The target was a DUF4406 domain-containing protein from Oscillospiraceae.

Target sequence: MLKTKIYIAGKITGDPNYKDKFANMESELLKMPGTVIINPAKLPQGLTPADYTRICFAMIDSSDIVVFAPDYKESSGALLEMQYCRYIKKAWTAFEEYIMQRQIEIILKYLRTGGELNDSNMSKMRTGSDE

Starting binder sequence: DEEELEFILKFVFLGDSNPEKQIKYFKRALKIIKELVKKAIKDNPKIAPELEELVDDLERRVKKFLRRLKKKDDDDDDDKDDDD

Predicted structure:
């Protein structure tokens, strides 16, 4: 079963807490079943801006969707990645928007099953369905 | 009702979405969900704790998102305006 590949874009340069910020976003995204997170905050430090751009564009190319952190407008790198997404027609959206839409889906599924989503159904959604 | 929300869920915001449409959509979706959840809890009170937690989390995120969109409208980009 193919998983949805999600690239996280956001401010890294000038944010001393960027690793925690990206890790928190990754953790929230992993609550959705069938996802793989491509997290550029895990790249080694000490590369040039050109190296990071080259690598991150390849990561974006490999992803199904790019989600942008709330602070993306404060980052020239993230804004460049957004323009790249626009140019190559890569699907992208804001992180909060992505999460909210997925939470709506979870609530509606819970309502549709009449509350049959006990721990087993919630676990099934968290771990991905065999069905 | 559930079919109505399912239709709303198929309306996915991707790319350069219009902020005014995003605001209208999420305000409406939250209102509809809260009404549906209230009705479902009335019919089956046992589900209230879990469902209320899910809705509270969604509401918190929606309100935070809407505040950022309104703050974004209030903050003119000085880089786009010549400094007069």

All structures and binding effects described here were computed, and none was measured.

## Variant 1

The binder received p.Gly15Phe and p.Phe26Arg. Loop residue Gly15 had shared a backbone hydrogen bond with target Trp92, while Phe26, in helix 2, lay against target Glu97, Met100, Gln101 and Ile104. Predicted affinity fell. Phe15 found no stable partner, and Arg26 formed a salt bridge with Glu97 but left Gln101 and Ile104. The charge pair may have been a poor exchange for broad aromatic packing.

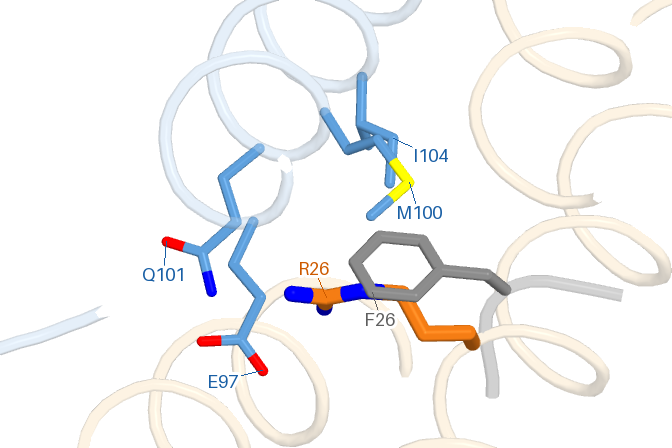
Binder p.Phe26Arg beside target Glu97, Met100, Gln101 and Ile104, with the old side chain gray, the new one orange and target residues blue. These views use one predicted model apiece and draw its polar contacts as dashes; the text goes by what most predictions agree on, which may be fewer bonds.

## Variant 2

Again from the starting binder, p.Gly15Arg was combined with p.Ile47Leu and p.Leu58Ile. Ile47 had touched target Tyr110, and Leu58, in helix 3, target Met100, Ile104 and Ile107. The predicted effect was negative. Arg15 lost the Trp92 bond, Leu47 kept Tyr110, and Ile58 traded Met100 for Gln103. Isoleucine branches nearer the backbone than leucine and perhaps fitted this hydrophobic patch less well.

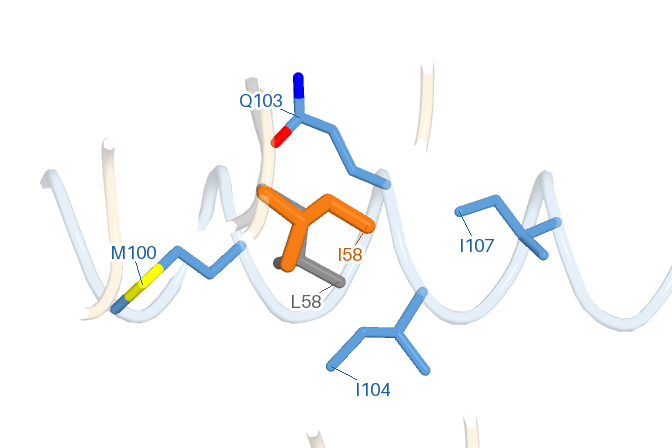
Binder p.Leu58Ile with target Met100, Gln103, Ile104 and Ile107.

## Variant 3

The substitutions p.Val12Tyr, p.Tyr25Leu and p.Arg68His replaced residues that had grazed target Gln101, grazed target Ile104 and rested on target Pro70, respectively. Together they were predicted to be neutral. Tyr12 reached target Glu97 and Gln101, but the other two positions lost contact or nearly so, and binder Gly15 lost its hydrogen bond. Gains and losses may have cancelled.

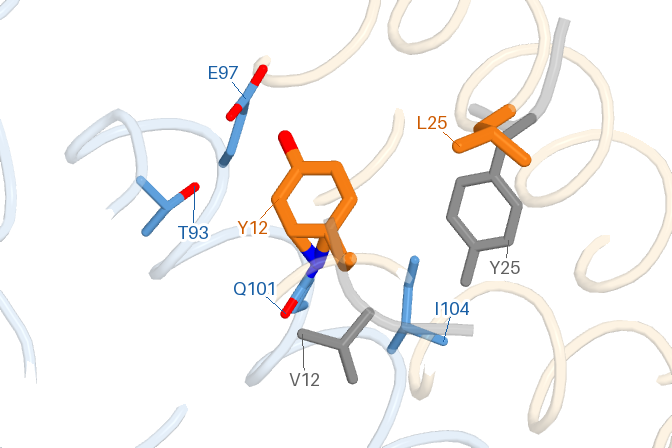
Binder p.Val12Tyr and p.Tyr25Leu near target Glu97, Gln101 and Ile104.

## Variant 4

Next came p.Gln22Lys and p.Leu51Ile. Gln22, in helix 2, had hydrogen-bonded to target Glu97, and Leu51, in helix 3, had leaned on target Tyr110. This variant outperformed the start in silico and became the working design. Lys22 formed a salt bridge with Glu97, while Ile51 added target Leu111. Either charge complementarity or wider nonpolar contact could explain the gain.

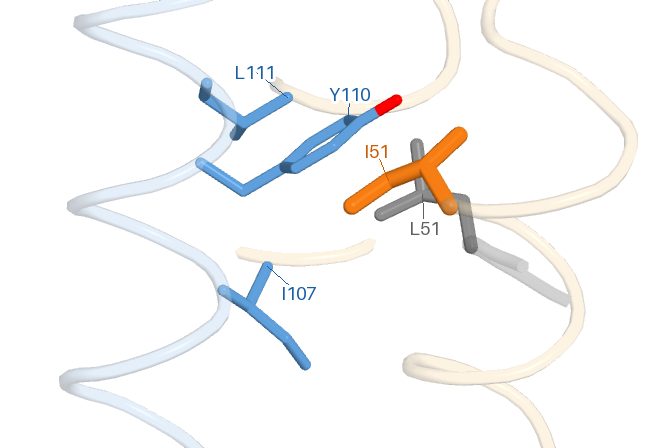
Binder p.Leu51Ile with target Ile107, Tyr110 and Leu111.

## Variant 5

The working design received p.Leu5Glu, p.Asp16Lys and p.Asp82Ser. Leu5 had touched target Leu108, Asp16 had paired with target Arg86, and Asp82 had no regular partner. Predicted affinity held level. None of the new residues kept a lasting contact, suggesting that both lost interactions were dispensable.

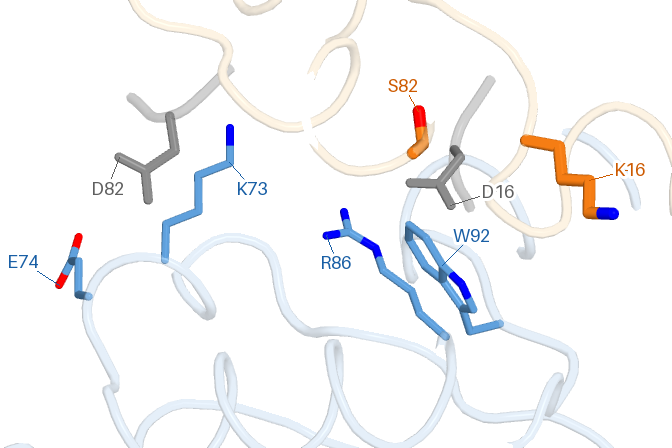
Binder p.Asp16Lys and p.Asp82Ser, shown with target Lys73, Glu74, Arg86 and Trp92.

## Variant 6

Here p.Phe13Ile accompanied p.Glu50Asp. Phe13 had only brushed target Trp92, Thr93, Glu97 and Gln101, whereas Glu50 had packed against and hydrogen-bonded to target Tyr110. The pair was predicted to be neutral. Ile13 remained loosely engaged and the shorter Asp50 scarcely reached Tyr110, so that hydrogen bond probably contributed little.

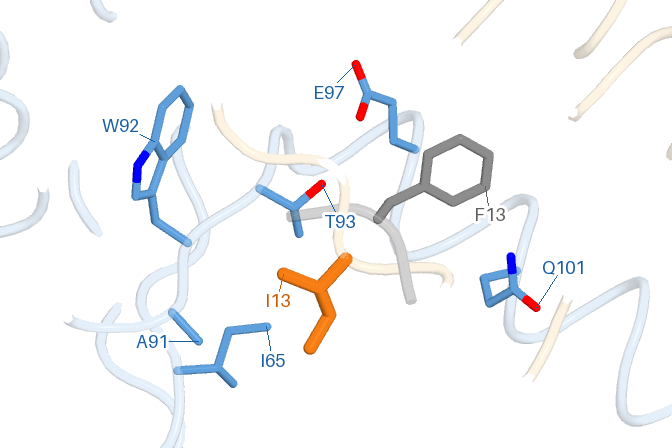
Binder p.Phe13Ile near target Ile65, Trp92, Thr93 and Glu97.

## Variant 7

This variant joined p.Gly15Ser to p.Leu58Ile, altering the residue bonded to target Trp92 and the one covering target Met100, Ile104 and Ile107. It underperformed the working design in silico. Ser15 lost the bond, and Ile58 gained target Gln103 but left Ile107. As in variant 2, isoleucine covered only part of the leucine's patch, although position 15 again complicated the attribution.

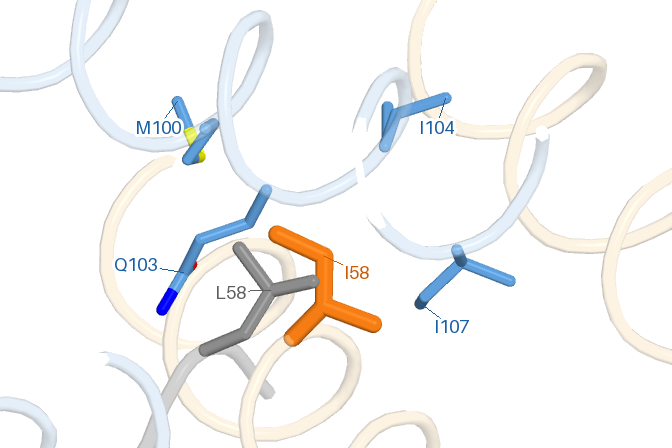
Binder p.Leu58Ile among target Met100, Gln103, Ile104 and Ile107.

## Variant 8

The Trp92 partner changed again in p.Gly15Asn, alongside p.Asp73Ile and p.Asp84Asn at binder positions without persistent contacts. Predicted affinity was essentially unchanged. Asn15 rested on target Trp92 without the backbone bond, and the other two stayed unengaged. Glycine therefore seemed replaceable, shifting suspicion for the earlier losses toward positions 26 and 58.

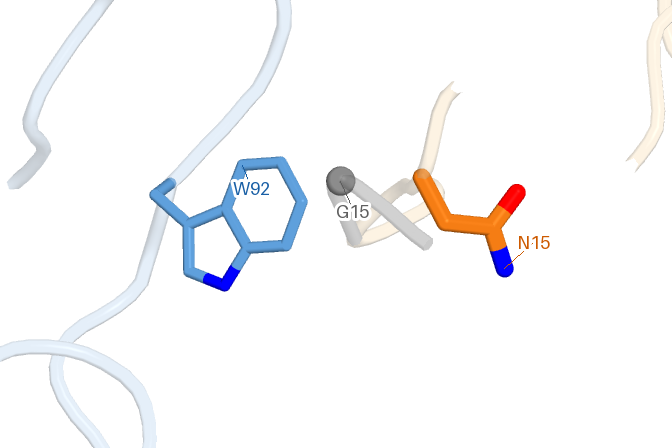
Binder p.Gly15Asn beside target Trp92, with the old binder laid onto the new pose.

## Variant 9

Helix 3 received p.Leu54Asn and p.Arg68Glu. Leu54 had contacted target Ile107, and Arg68 now had a salt bridge with target Glu96. The predicted effect was negligible. Asn54 retained Ile107 and reached target Met122 and Arg126, while Glu68 disengaged. The new contacts may have offset the lost charge pair, or neither mattered much.

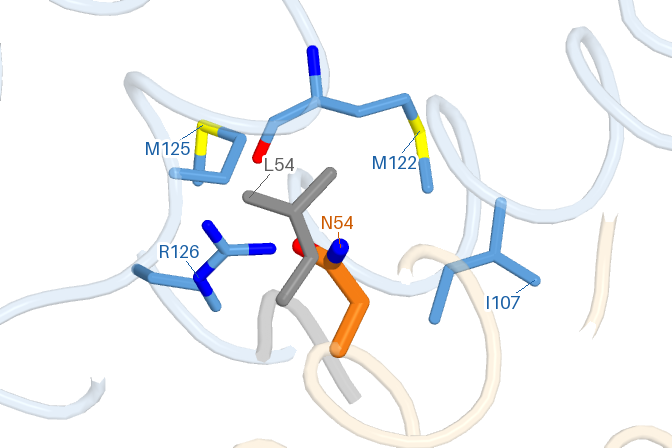
Binder p.Leu54Asn with target Ile107, Met122 and Arg126.

## Variant 10

The substitutions were p.Ile47Met, p.Val55Glu and p.Arg68Tyr. The original residues had respectively touched target Tyr110, skimmed target Ile107 and paired with target Glu96. Predicted affinity neither rose nor fell appreciably. Met47 added target Gly114, Glu55 stayed marginal, and Tyr68 hydrogen-bonded to the backbone of target Pro70. The Glu96 bridge again appeared expendable.

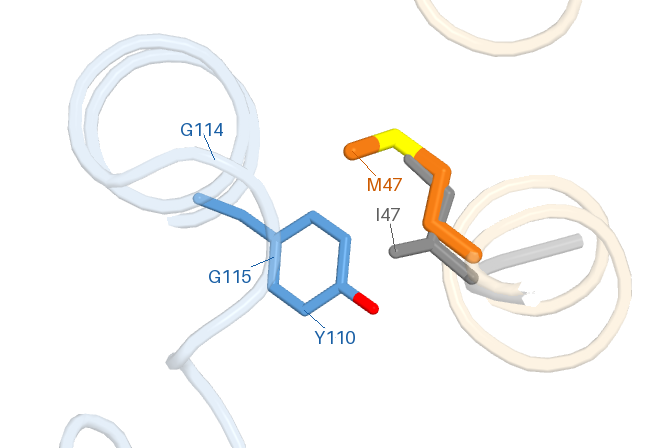
Binder p.Ile47Met with target Tyr110, Gly114 and Gly115.

## Variant 11

Two leucines changed in p.Leu9Tyr and p.Leu58Glu. Leu9, in helix 1, had packed against target Ile104 and Leu108, and Leu58 against target Met100, Ile104 and Ile107. The combination was predicted to be deleterious. Tyr9 touched only target Glu105, and Glu58 lost Ile107. Reduced hydrophobic packing and the cost of placing a carboxylate against nonpolar residues were both plausible causes.

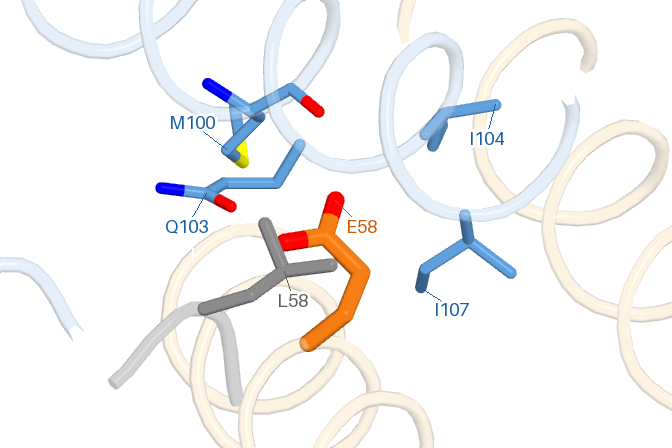
Binder p.Leu58Glu facing target Met100, Ile104 and Ile107.

## Variant 12

In p.Gly15His and p.Tyr25Phe, the residues replaced had hydrogen-bonded to target Trp92 and Gln101, respectively. The variant matched the working design in silico. Neither new residue held a contact, further suggesting that these bonds were minor contributors.

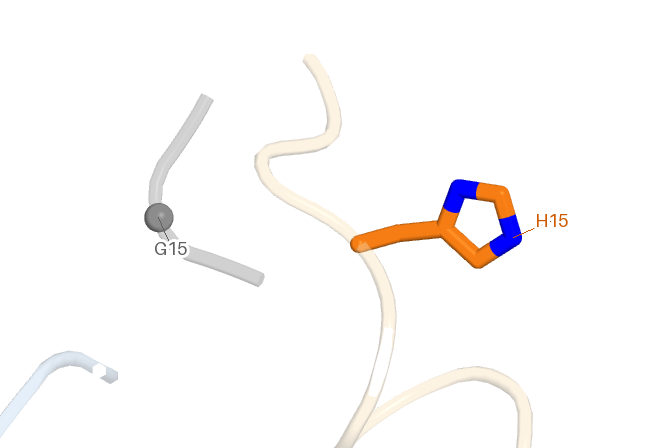
Binder p.Gly15His, with the old binder laid onto the new pose and no target residue close enough to draw.

## Variant 13

Three loop residues lacking stable target contacts were changed by p.Phe11Val, p.Pro45Met and p.Asp84Asn. Predicted affinity rose, and this became the working design. The Val11 backbone hydrogen-bonded to target Gln101, and Met45 lay against target Tyr110 and Gly114. Binder Phe13 gained a backbone bond to target Thr93, although binder Glu50 left Tyr110. Asn84 stayed unengaged, as in the neutral variant 8, so the two newly attached loops were the likelier contributors.

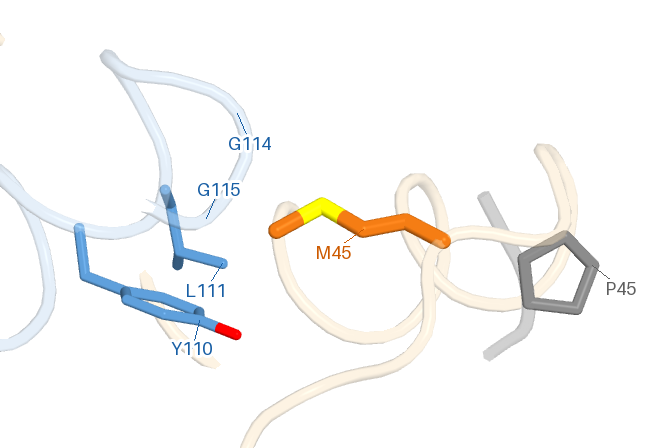
Binder p.Pro45Met with target Tyr110, Leu111 and Gly114.

## Variant 14

The new working design received p.Val12Ser and p.Asp83Ser. Val12 had grazed target Gln101, and Asp83 had no steady partner. The predicted effect was neutral. Ser12 touched target Ala91 and hydrogen-bonded to the Trp92 backbone, while Ser83 stayed free. Binder helix 1 exchanged contacts with target Leu108 and Arg112 for others, perhaps leaving no net benefit.

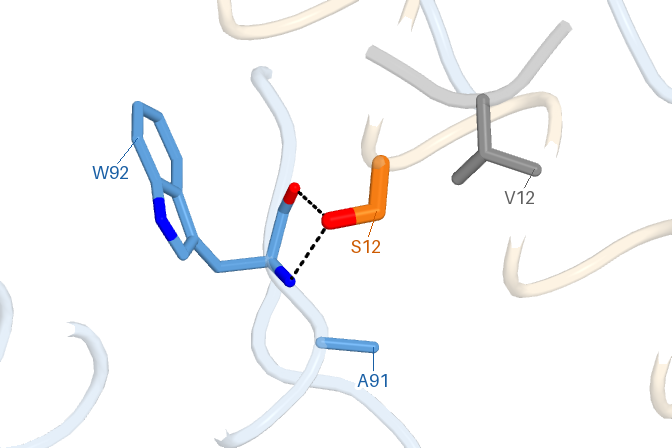
Binder p.Val12Ser near target Ala91 and Trp92, with the old binder laid onto the new pose.

## Variant 15

This variant combined p.Val11Leu, p.Ala48Ile and p.Leu54Met. Val11 and Ala48 had made backbone bonds to target Gln101 and Tyr110, respectively, and Leu54 had covered target Gln103, Ile106 and Ile107. Predicted affinity stayed about the same. Leu11 lost its bond, but Ile48 and Met54 preserved their predecessors' contacts, consistent with room for other nonpolar side chains there.

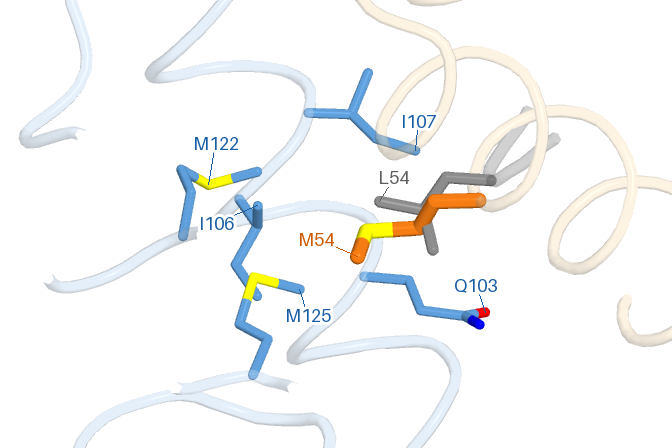
Binder p.Leu54Met with target Gln103, Ile106 and Ile107.

## Variant 16

Next were p.Leu9Ile, p.Asp16Glu and p.Glu50Leu. Leu9 had contacted target Glu105, Leu108 and Arg112, Asp16 had engaged target Arg86 and Trp92, and Glu50 had been free. Predicted affinity decreased. Ile9 shifted to target Ile104 and Glu105, Glu16 and Leu50 found no partners, and binder Phe13 lost its backbone bonds. Since losing the Arg86 bridge had been tolerated in variant 5, altered packing at position 9 or loosening of the following loop seemed more likely responsible.

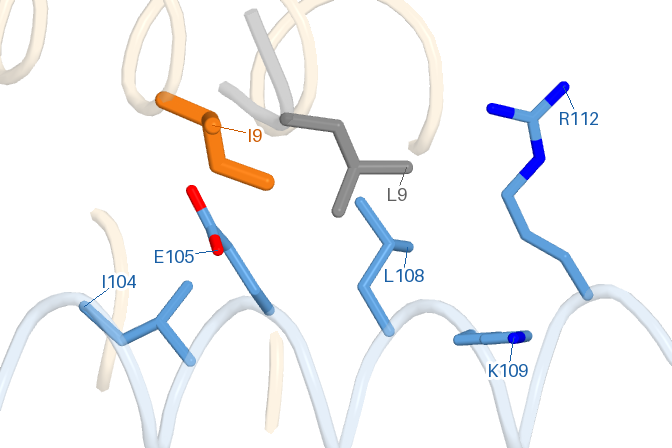
Binder p.Leu9Ile with target Ile104, Glu105, Leu108 and Arg112.

## Variant 17

The pair p.Phe26Thr and p.Ile51Met replaced the ring spanning target Glu97, Met100, Gln101 and Ile104 and a residue touching target Tyr110 and Leu117. The predicted effect was negative. Met51 kept Tyr110 and exchanged Leu117 for Ile107, whereas Thr26 lost every stable contact. Threonine was probably too small to cover the ring's surface.

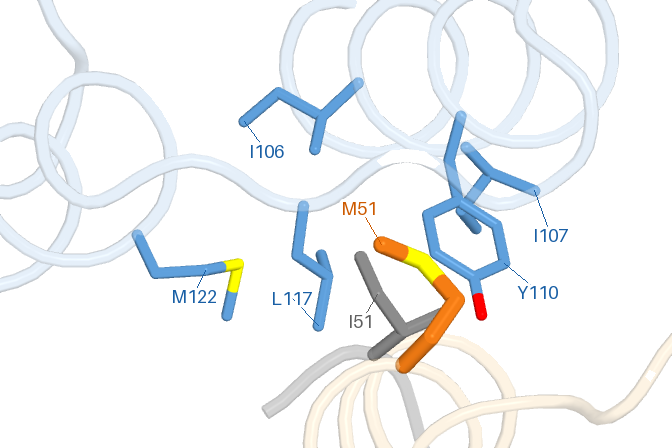
Binder p.Ile51Met with target Ile107, Tyr110 and Leu117.

## Variant 18

Here p.Phe26Arg, p.Glu50Thr and p.Leu58Glu came together. Phe26 and Leu58 had both packed against target Met100 and Ile104, while Glu50 had no lasting contact. Predicted affinity fell sharply. The complex could not be modelled with confidence, so no new contacts could be assigned. Putting two charged residues on the same hydrophobic patch may have undermined the core of the interface.

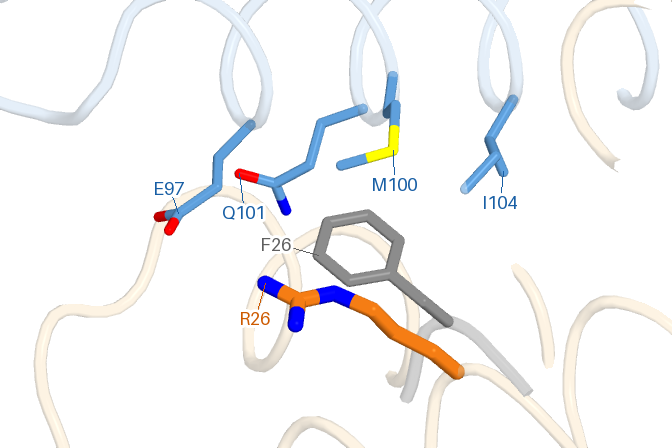
Binder p.Phe26Arg near target Glu97, Met100, Gln101 and Ile104, with the variant laid onto the earlier design's pose.

## Variant 19

The substitutions p.Leu5Phe, p.Leu14Asp and p.Leu54Phe replaced leucines touching target Arg112, target Ala91, and target Gln103, Ile106 and Ile107, respectively. They were predicted to be neutral. Phe5 kept Arg112, Asp14 only brushed target Trp92 and Thr93, and Phe54 retained both isoleucines. Positions 5 and 54 apparently had room for aromatic rings.

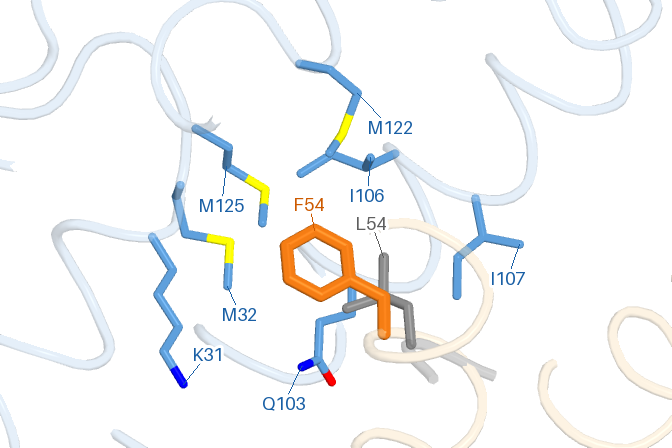
Binder p.Leu54Phe with target Gln103, Ile106 and Ile107.

## The final design

Variant 13 was the best overall. Carrying p.Phe11Val, p.Gln22Lys, p.Pro45Met, p.Leu51Ile and p.Asp84Asn, it far outperformed the start in silico, with a confidently modelled interface.

Final binder sequence: DEEELEFILKVVFLGDSNPEKKIKYFKRALKIIKELVKKAIKDNMKIAPEIEELVDDLERRVKKFLRRLKKKDDDDDDDKDDDN

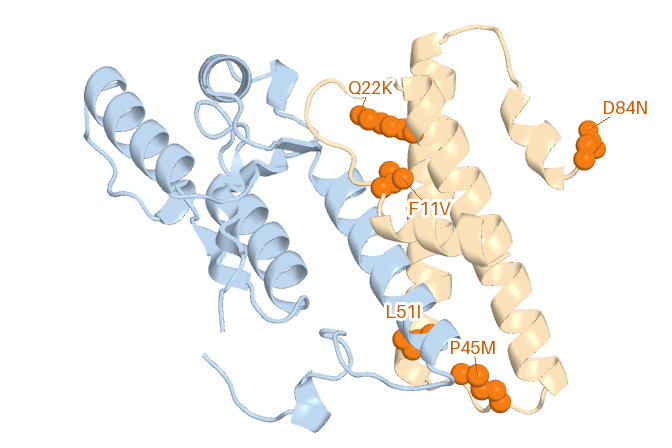
The final complex, with the target pale blue, the binder pale orange and side chains differing from the start as orange spheres.

The predictions favored hydrophobic coverage of the target helix bearing Met100, Ile104, Ile107 and Leu108, with an aromatic ring at binder position 26 and leucines at 58 and 9. Every variant replacing one of these underperformed, although none changed alone. Around that core, the models favored lysine at binder 22 opposite target Glu97, isoleucine at 51 and methionine at 45 against target Tyr110, and valine at 11 with its backbone bonded to target Gln101. These gains also came in groups.

Binder positions 5, 12, 54 and 68 appeared permissive, and the bonds to target Trp92 and Arg86 seemed optional. The predictions argued against shrinking Phe26, substituting even isoleucine for Leu9 or Leu58, and above all placing charges at both 26 and 58.